# Redesigning a nanobody against a MoaD/ThiS family protein

The target was a MoaD/ThiS family protein from Legionellaceae, possibly a single domain of it, and the binder was a nanobody (VHH).

Target sequence: MEVSVSFPGALNHLSNSFIVNDKIYWKELLSDVLKTKYKYLFEDDLPKDYILLYLNGIKIDTLNYIKLTDKDSLNILSAISGG

Starting nanobody: QVQLVETGGGLVQPGGSLRLSCAASGFTVSDYIMGWARQVPGKGLEWVSYITASGGTDYQSSVKGRFTISRDNAKSTVYLQMNSLKPEDTAVYYCARASSPVAVPKGPGGFAYWGQGTQVTVSS

Folding the sequences together gives this model.
Amino acid sequence: MEVSVSFPGALNHLSNSFIVNDKIYWKELLSDVLKTKYKYLFEDDLPKDYILLYLNGIKIDTLNYIKLTDKDSLNILSAISGG
Amino acid sequence: QVQLVETGGGLVQPGGSLRLSCAASGFTVSDYIMGWARQVPGKGLEWVSYITASGGTDYQSSVKGRFTISRDNAKSTVYLQMNSLKPEDTAVYYCARASSPVAVPKGPGGFAYWGQGTQVTVSS
């Protein structure tokens, strides 16, 4: 299956469509793609306070136990401003 | 050590068929996303097809319906059946394995292991 992820700020270079193995969870994909940078967006499977998650255009509060569905689009946004 | 060896390329007339084989060693082929990419003369490397660990497949739009990727886990071999070949299919075809058993970015950049390639030429 194929899904897409948009990463915020300095992580935007990791934004892509990904070919993924079946029957995995969003956490597994993001851990694999982000590796050590996972901690910049998440703490214990929850997004940090300044991180917003939109799955298929719908705001969600967590990716815990959410399996990937073909054509899913996850947008990860940062609410932090420099000022 | 991971090795991928492609065979089955050759010269074929338009409308013809070829089957490419990719002999894999040094890993369990069913654990990884495997794929085929091609280098068309004068162009960059482009993705052709992939197969996931559970057997899910997909194809570049230009080959969908004509090419079929498959896998024989007992023989550690990945195949690309190419039917209704066109001159624009002329390329060096590479077998590839994803760097991760979880996912790979779409396109050839997410694959870490490549074979030597096999030439496919479609000409009258």

All structures and shifts in binding described here were computed, not measured. Residues are numbered sequentially along each chain, not by an antibody scheme.

The starting design lay against the target strand running from Asn16 to Val20 and the loop after it. In CDR3, Val102, Val104 and Lys106 paired backbone to backbone with target Asn21, Ile19 and Ser17, respectively. Between them, Ala103 rested on target Val20, and Pro105 on target Asn16 and Phe18. At one end of this stretch, Ser100 and Pro101 hydrogen-bonded to target Asp32 and Asn21, respectively. At the other, Lys106 formed a salt bridge with target Glu2.

Binder Ile33 in CDR1 and Tyr50 in CDR2 both leaned on target Ile19. Further along CDR2, Ala53 had a backbone hydrogen bond with target Asn21, Ser54 bonded to target Asp22, and Asp58 sat near the like charge of target Glu2. Each new design was built on and compared with the best one so far, called the template.

## 1. A103K

With A103K in CDR3, the design was expected to be a weaker binder. Ala103 had fitted against target Val20, whereas the lysine variant could not be placed reliably on the target. A long, charged side chain probably suited this small hydrophobic site poorly. The starting design remained the template.

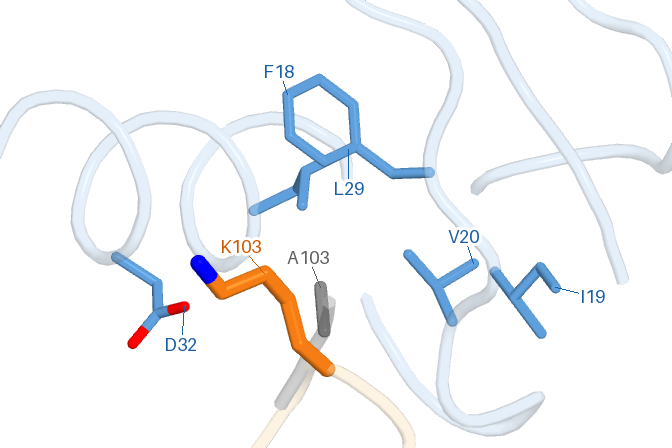
A103K, with the old side chain in gray, the new one in orange, and target Phe18, Ile19, Val20, Leu29 and Asp32 in blue. In every panel, a dashed line is a polar contact in that particular model; a bond that most other predictions lack is treated as absent in the text.

## 2. T52I

The CDR2 change T52I improved the modelled interface. Thr52 had only grazed target Met1, Val20 and Asn21, while isoleucine settled against target Asn21 and Asp22. The larger, nonpolar side chain may have covered this loop more effectively. This design became the template.

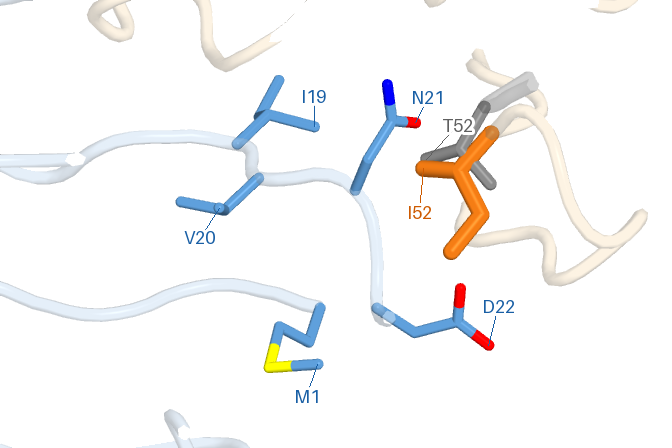
T52I beside target Met1, Ile19, Val20, Asn21 and Asp22.

## 3. D31E/K106P

The D31E/K106P design was predicted to bind more weakly. In CDR1, residue 31 brushed target Asn21 whether it was aspartate or glutamate. In CDR3, Pro106 still touched target Ser17 but lost the backbone bond to it, along with the Glu2 salt bridge and the Ile19 contact. Binder Pro105 also came away from target Asn16.

Proline has neither a charge nor a backbone NH to donate, which made it the likelier cause, although the changes were not separated. Neither was kept.

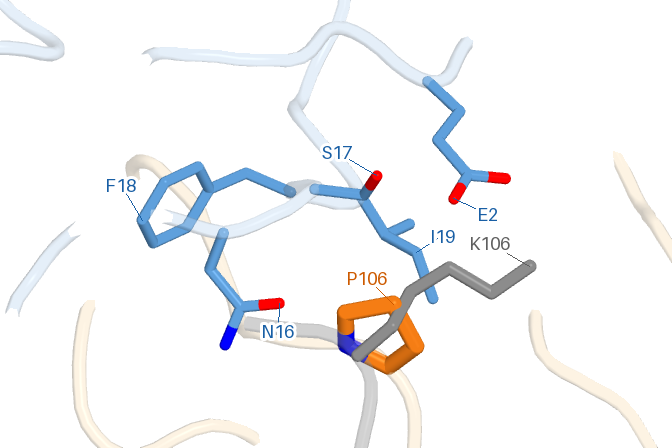
K106P with target Glu2 and the strand from Asn16 to Ile19.

## 4. A53S

Tighter binding was predicted for A53S in CDR2. Serine kept the backbone hydrogen bond with target Asn21, and added a side-chain bond to that residue and a backbone bond with Asp22. Its binder neighbour Ser54 also gained a backbone bond with target Asp22. A small hydroxyl group seemed well matched to this polar loop, and the change was carried forward with T52I.

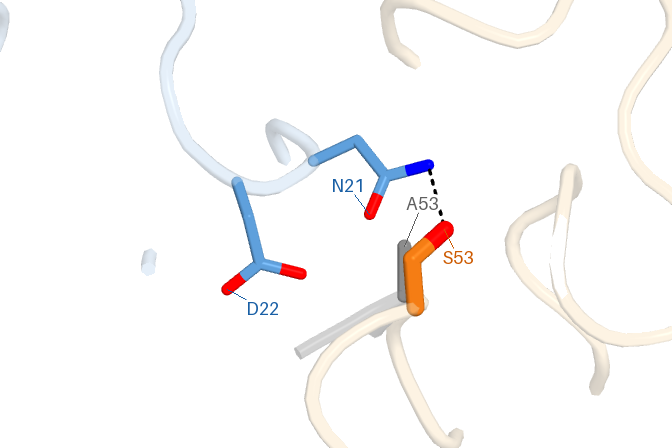
A53S next to target Asn21 and Asp22.

## 5. D31Q/D58L

Together, D31Q/D58L gave a design expected to be a stronger binder. In CDR1, Asp31 had a backbone hydrogen bond with target Asn21 in the template, and glutamine kept only a faint contact. In CDR2, Asp58 had no consistent partner, while leucine lightly touched target Glu2 and Ile19. Binder Pro105 lost its contact with target Asn16.

These contacts did not readily explain the gain. Removing negative charge near an acidic target surface may have helped, but neither change could be credited alone. Both entered the template.

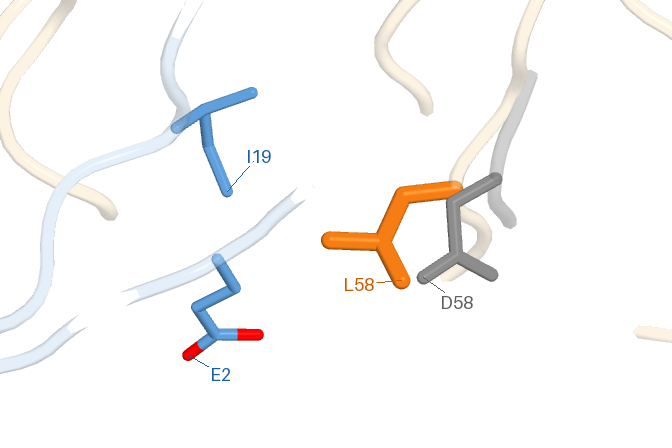
D58L near target Glu2 and Ile19.

## 6. V102H

The modelled interface deteriorated sharply with V102H. In the template, this CDR3 valine lay against target Ile24 and the helix residue Asp32. Histidine retained the Ile24 contact and the backbone pairing with target Asn21, but lost Asp32. Its flat, polar ring probably fitted the space between loop and helix less well than compact valine. Val102 stayed.

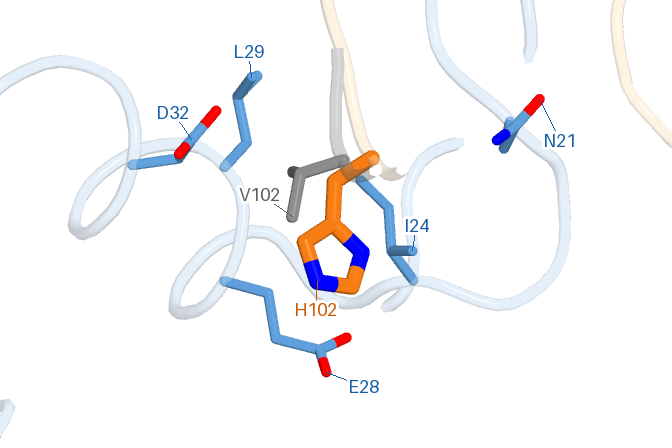
V102H among target Asn21, Ile24, Glu28, Leu29 and Asp32.

## 7. I33N/S100Y

I33N/S100Y was expected to make a much weaker binder. Ile33 in CDR1 had covered target Ile19, Val20 and Asn21, and Ser100 in CDR3 had hydrogen-bonded to target Asp32. The variant had no dependable binding geometry, so its contacts could not be read. Losing a hydrophobic contact, crowding the helix with tyrosine, or both could have been responsible. The pair was dropped.

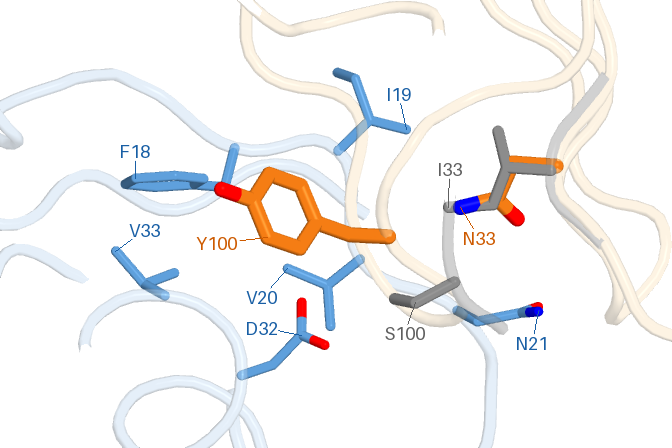
I33N/S100Y laid onto the earlier design's pose, with target Phe18 to Asn21, Asp32 and Val33.

## 8. L58N/A103W

Predicted binding fell steeply with L58N/A103W. Leu58 had skimmed target Glu2 and Ile19, and Ala103 had sat against target Val20, but the variant's position on the target was uncertain. Tryptophan may have been too large for the site, in keeping with the lysine result, though a cost from Asn58 could not be excluded. The template was unchanged.

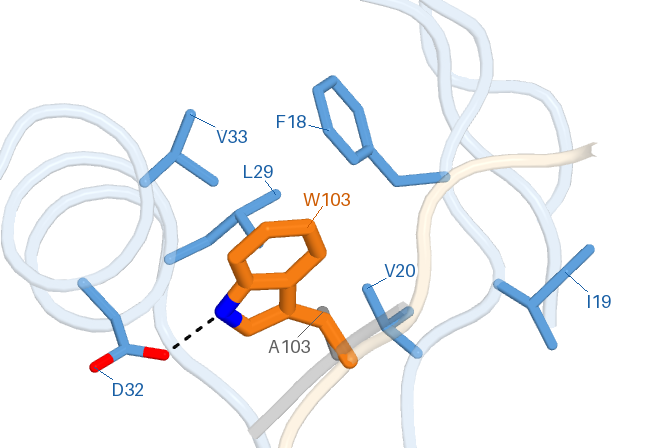
A103W with target Phe18, Ile19, Val20, Leu29, Asp32 and Val33.

## 9. V102L

With V102L, the nanobody was predicted to bind more weakly. Leucine preserved the backbone pairing with target Asn21 and the contact with Asp32, but traded Ile24 for Glu28. Exchanging a hydrophobic partner for a charged one may have been the cost. Nonpolar character alone seemed insufficient here without valine's short, branched shape, and leucine was not adopted.

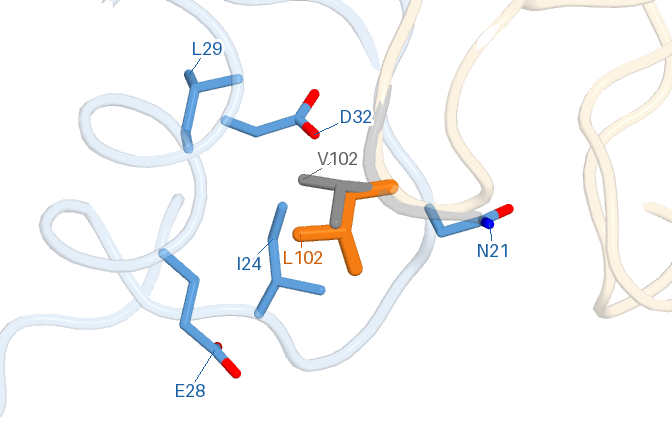
V102L amid target Asn21, Ile24, Glu28, Leu29 and Asp32.

## 10. I52T

On reverting with I52T, the modelled interface deteriorated. In this template Ile52 made only glancing contacts with target Met1 and Ile19 through Asp22, while the restored threonine sat more firmly on Asn21. The contacts therefore did not account for the result. Still, it agreed with design 2 in favoring isoleucine, which was retained.

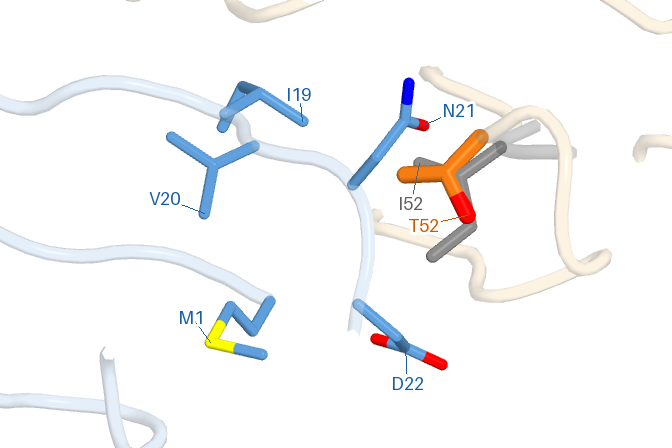
I52T alongside target Met1 and Ile19 through Asp22.

## 11. K106R

K106R produced a design expected to be a weaker binder. Arginine kept the salt bridge with target Glu2, the backbone pairing with Ser17 and the contacts with Ser17 and Ile19, but no longer lay closely against Glu2. Binder Pro105 regained target Asn16. Positive charge was apparently not the whole requirement, and lysine's slimmer tip may have fitted better. Lys106 was kept.

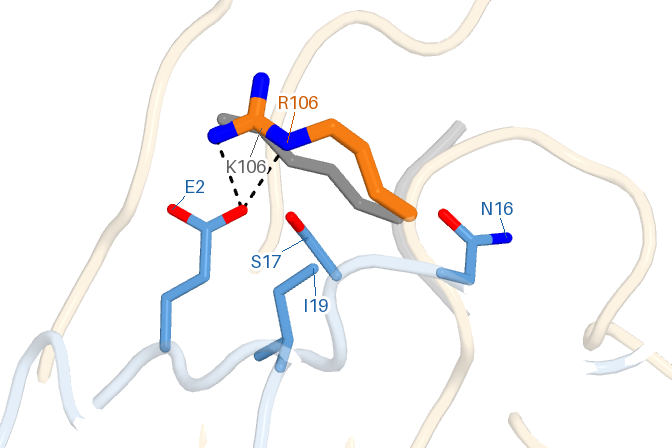
K106R with target Glu2, Asn16, Ser17 and Ile19.

## 12. I52T/A103F

The combination I52T/A103F was predicted to bind far more weakly. Thr52 again rested on target Asn21 in place of isoleucine's light contacts. Phe103 left target Val20 and reached Phe18, Leu29, Asp32 and Val33, while binder Ser100 lost its hydrogen bond to target Asp32.

Because I52T alone had cost less on the same template, phenylalanine appeared to add a penalty of its own. Its ring touched more of the target, but may have wedged CDR3 out of position. Both changes were discarded.

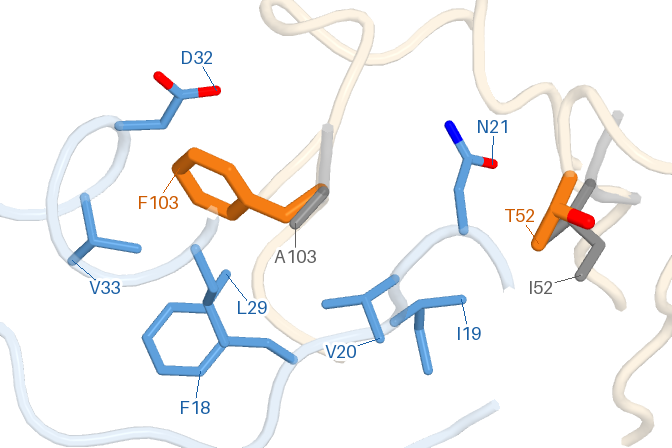
I52T/A103F with target Phe18 to Asn21, Leu29, Asp32 and Val33.

## 13. K106N

With K106N, the modelled interface deteriorated greatly. Asparagine held the backbone pairing with target Ser17 and formed hydrogen bonds to Glu2 and Ser17, but the salt bridge and the packing against Glu2 and Ile19 were gone. Neutral hydrogen bonds seemed a poor substitute for lysine's charge and reach, so the template stood.

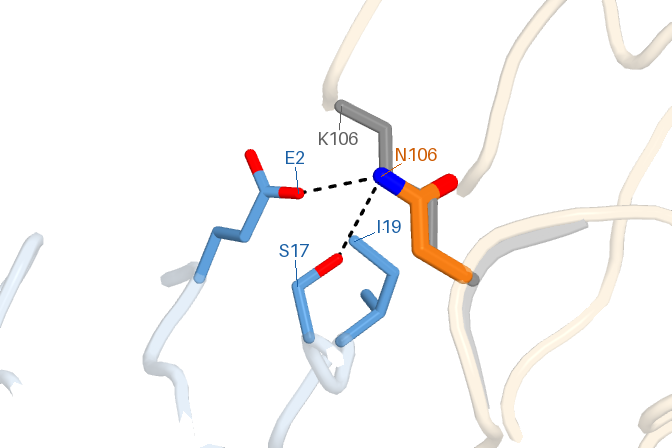
K106N beside target Glu2, Ser17 and Ile19.

## 14. S53L/S54M

Much weaker binding was predicted for S53L/S54M in CDR2. Leu53 kept the backbone bond with target Asn21 but replaced the side-chain bond with simple packing. Met54 lay against target Asp22 without serine's hydrogen bonds, and binder Val102 lost target Ile24. Covering a polar loop with groups unable to replace those bonds was a plausible cause, though each change's share was unknown. Both serines stayed.

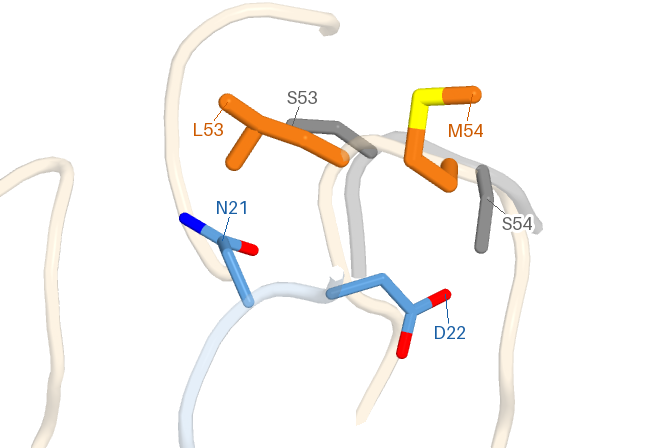
S53L/S54M next to target Asn21 and Asp22.

## 15. P105R

P105R left predicted binding about the same. Pro105 in CDR3 had rested on target Phe18, and arginine kept that contact while also reaching Asn16. The added contact may have been offset by the loss of proline's rigidity, or may simply have mattered little. The template kept proline.

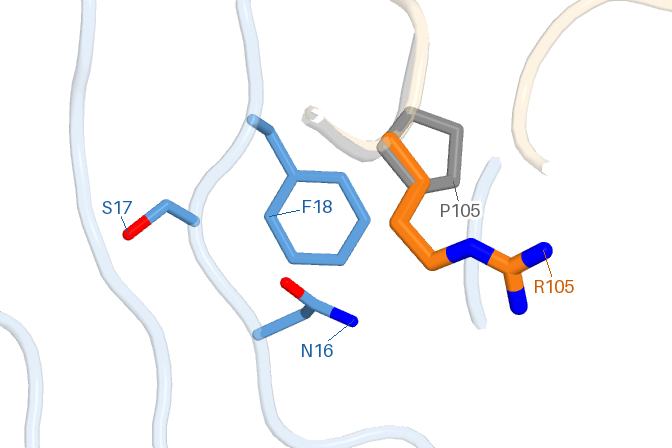
P105R along target Asn16, Ser17 and Phe18.

## 16. V102Y

The V102Y design was expected to be a far weaker binder. Like valine, tyrosine paired with the backbone of target Asn21 and lay against Ile24 and Asp32, so the contacts offered no explanation. Taken with histidine and leucine, the result suggested that larger side chains were hard to accommodate here. The change was not kept.

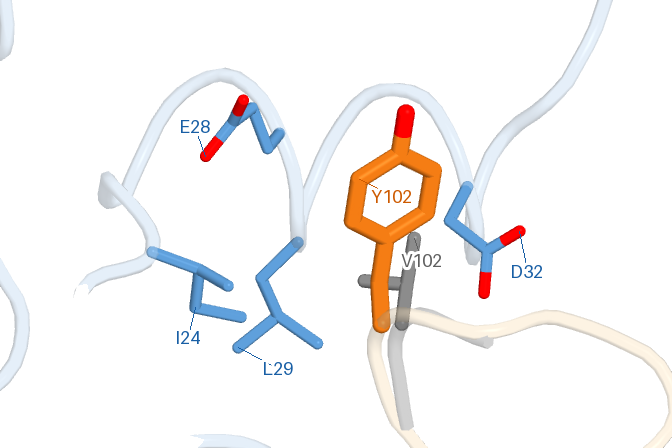
V102Y among target Ile24, Glu28, Leu29 and Asp32.

## The resulting nanobody

Design 5 was the best overall, carrying D31Q/T52I/A53S/D58L. It had a confidently modelled interface and was predicted to bind far more tightly than the starting nanobody, with its CDR3 sequence unchanged.

Final sequence: QVQLVETGGGLVQPGGSLRLSCAASGFTVSQYIMGWARQVPGKGLEWVSYIISSGGTLYQSSVKGRFTISRDNAKSTVYLQMNSLKPEDTAVYYCARASSPVAVPKGPGGFAYWGQGTQVTVSS

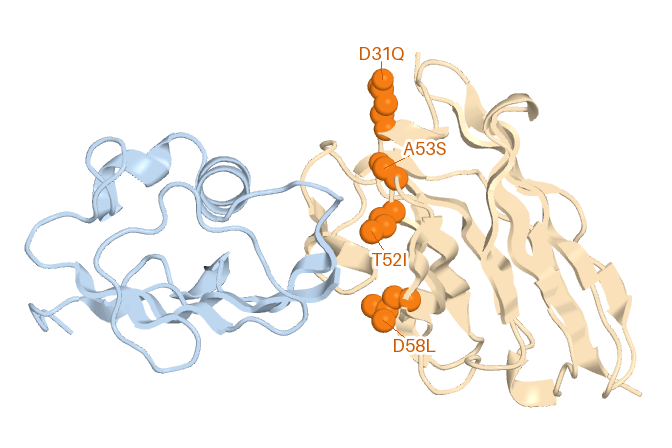
The whole final complex, with the target in pale blue, the binder in pale orange and the side chains that differ from the start as orange spheres.

## What this target wants from a binder

The predictions favored a CDR3 whose backbone pairs with target Ser17, Ile19 and Asn21. On the binder, that came with a compact valine at 102 against target Ile24 and Asp32, a small alanine at 103 over target Val20, and a lysine at 106 reaching target Glu2. Position 105 accepted either proline or arginine. Binder Ile33, Tyr50 and Val104 packed around target Ile19, and Ser100 bonded to target Asp32, though none of these was varied alone.

The predicted gains lay outside CDR3: isoleucine at binder position 52, a hydrogen-bonding serine at 53 beside Ser54 facing the target's Asn21–Asp22 loop, and the joint replacement of Asp31 and Asp58 with neutral residues.

The predictions argued against larger side chains at 102 or 103, against replacing Lys106 even with arginine, and against exchanging the serines at 53 and 54 together for hydrophobic residues. Overall, they favored close fit and matched polar groups over simply touching more of the target.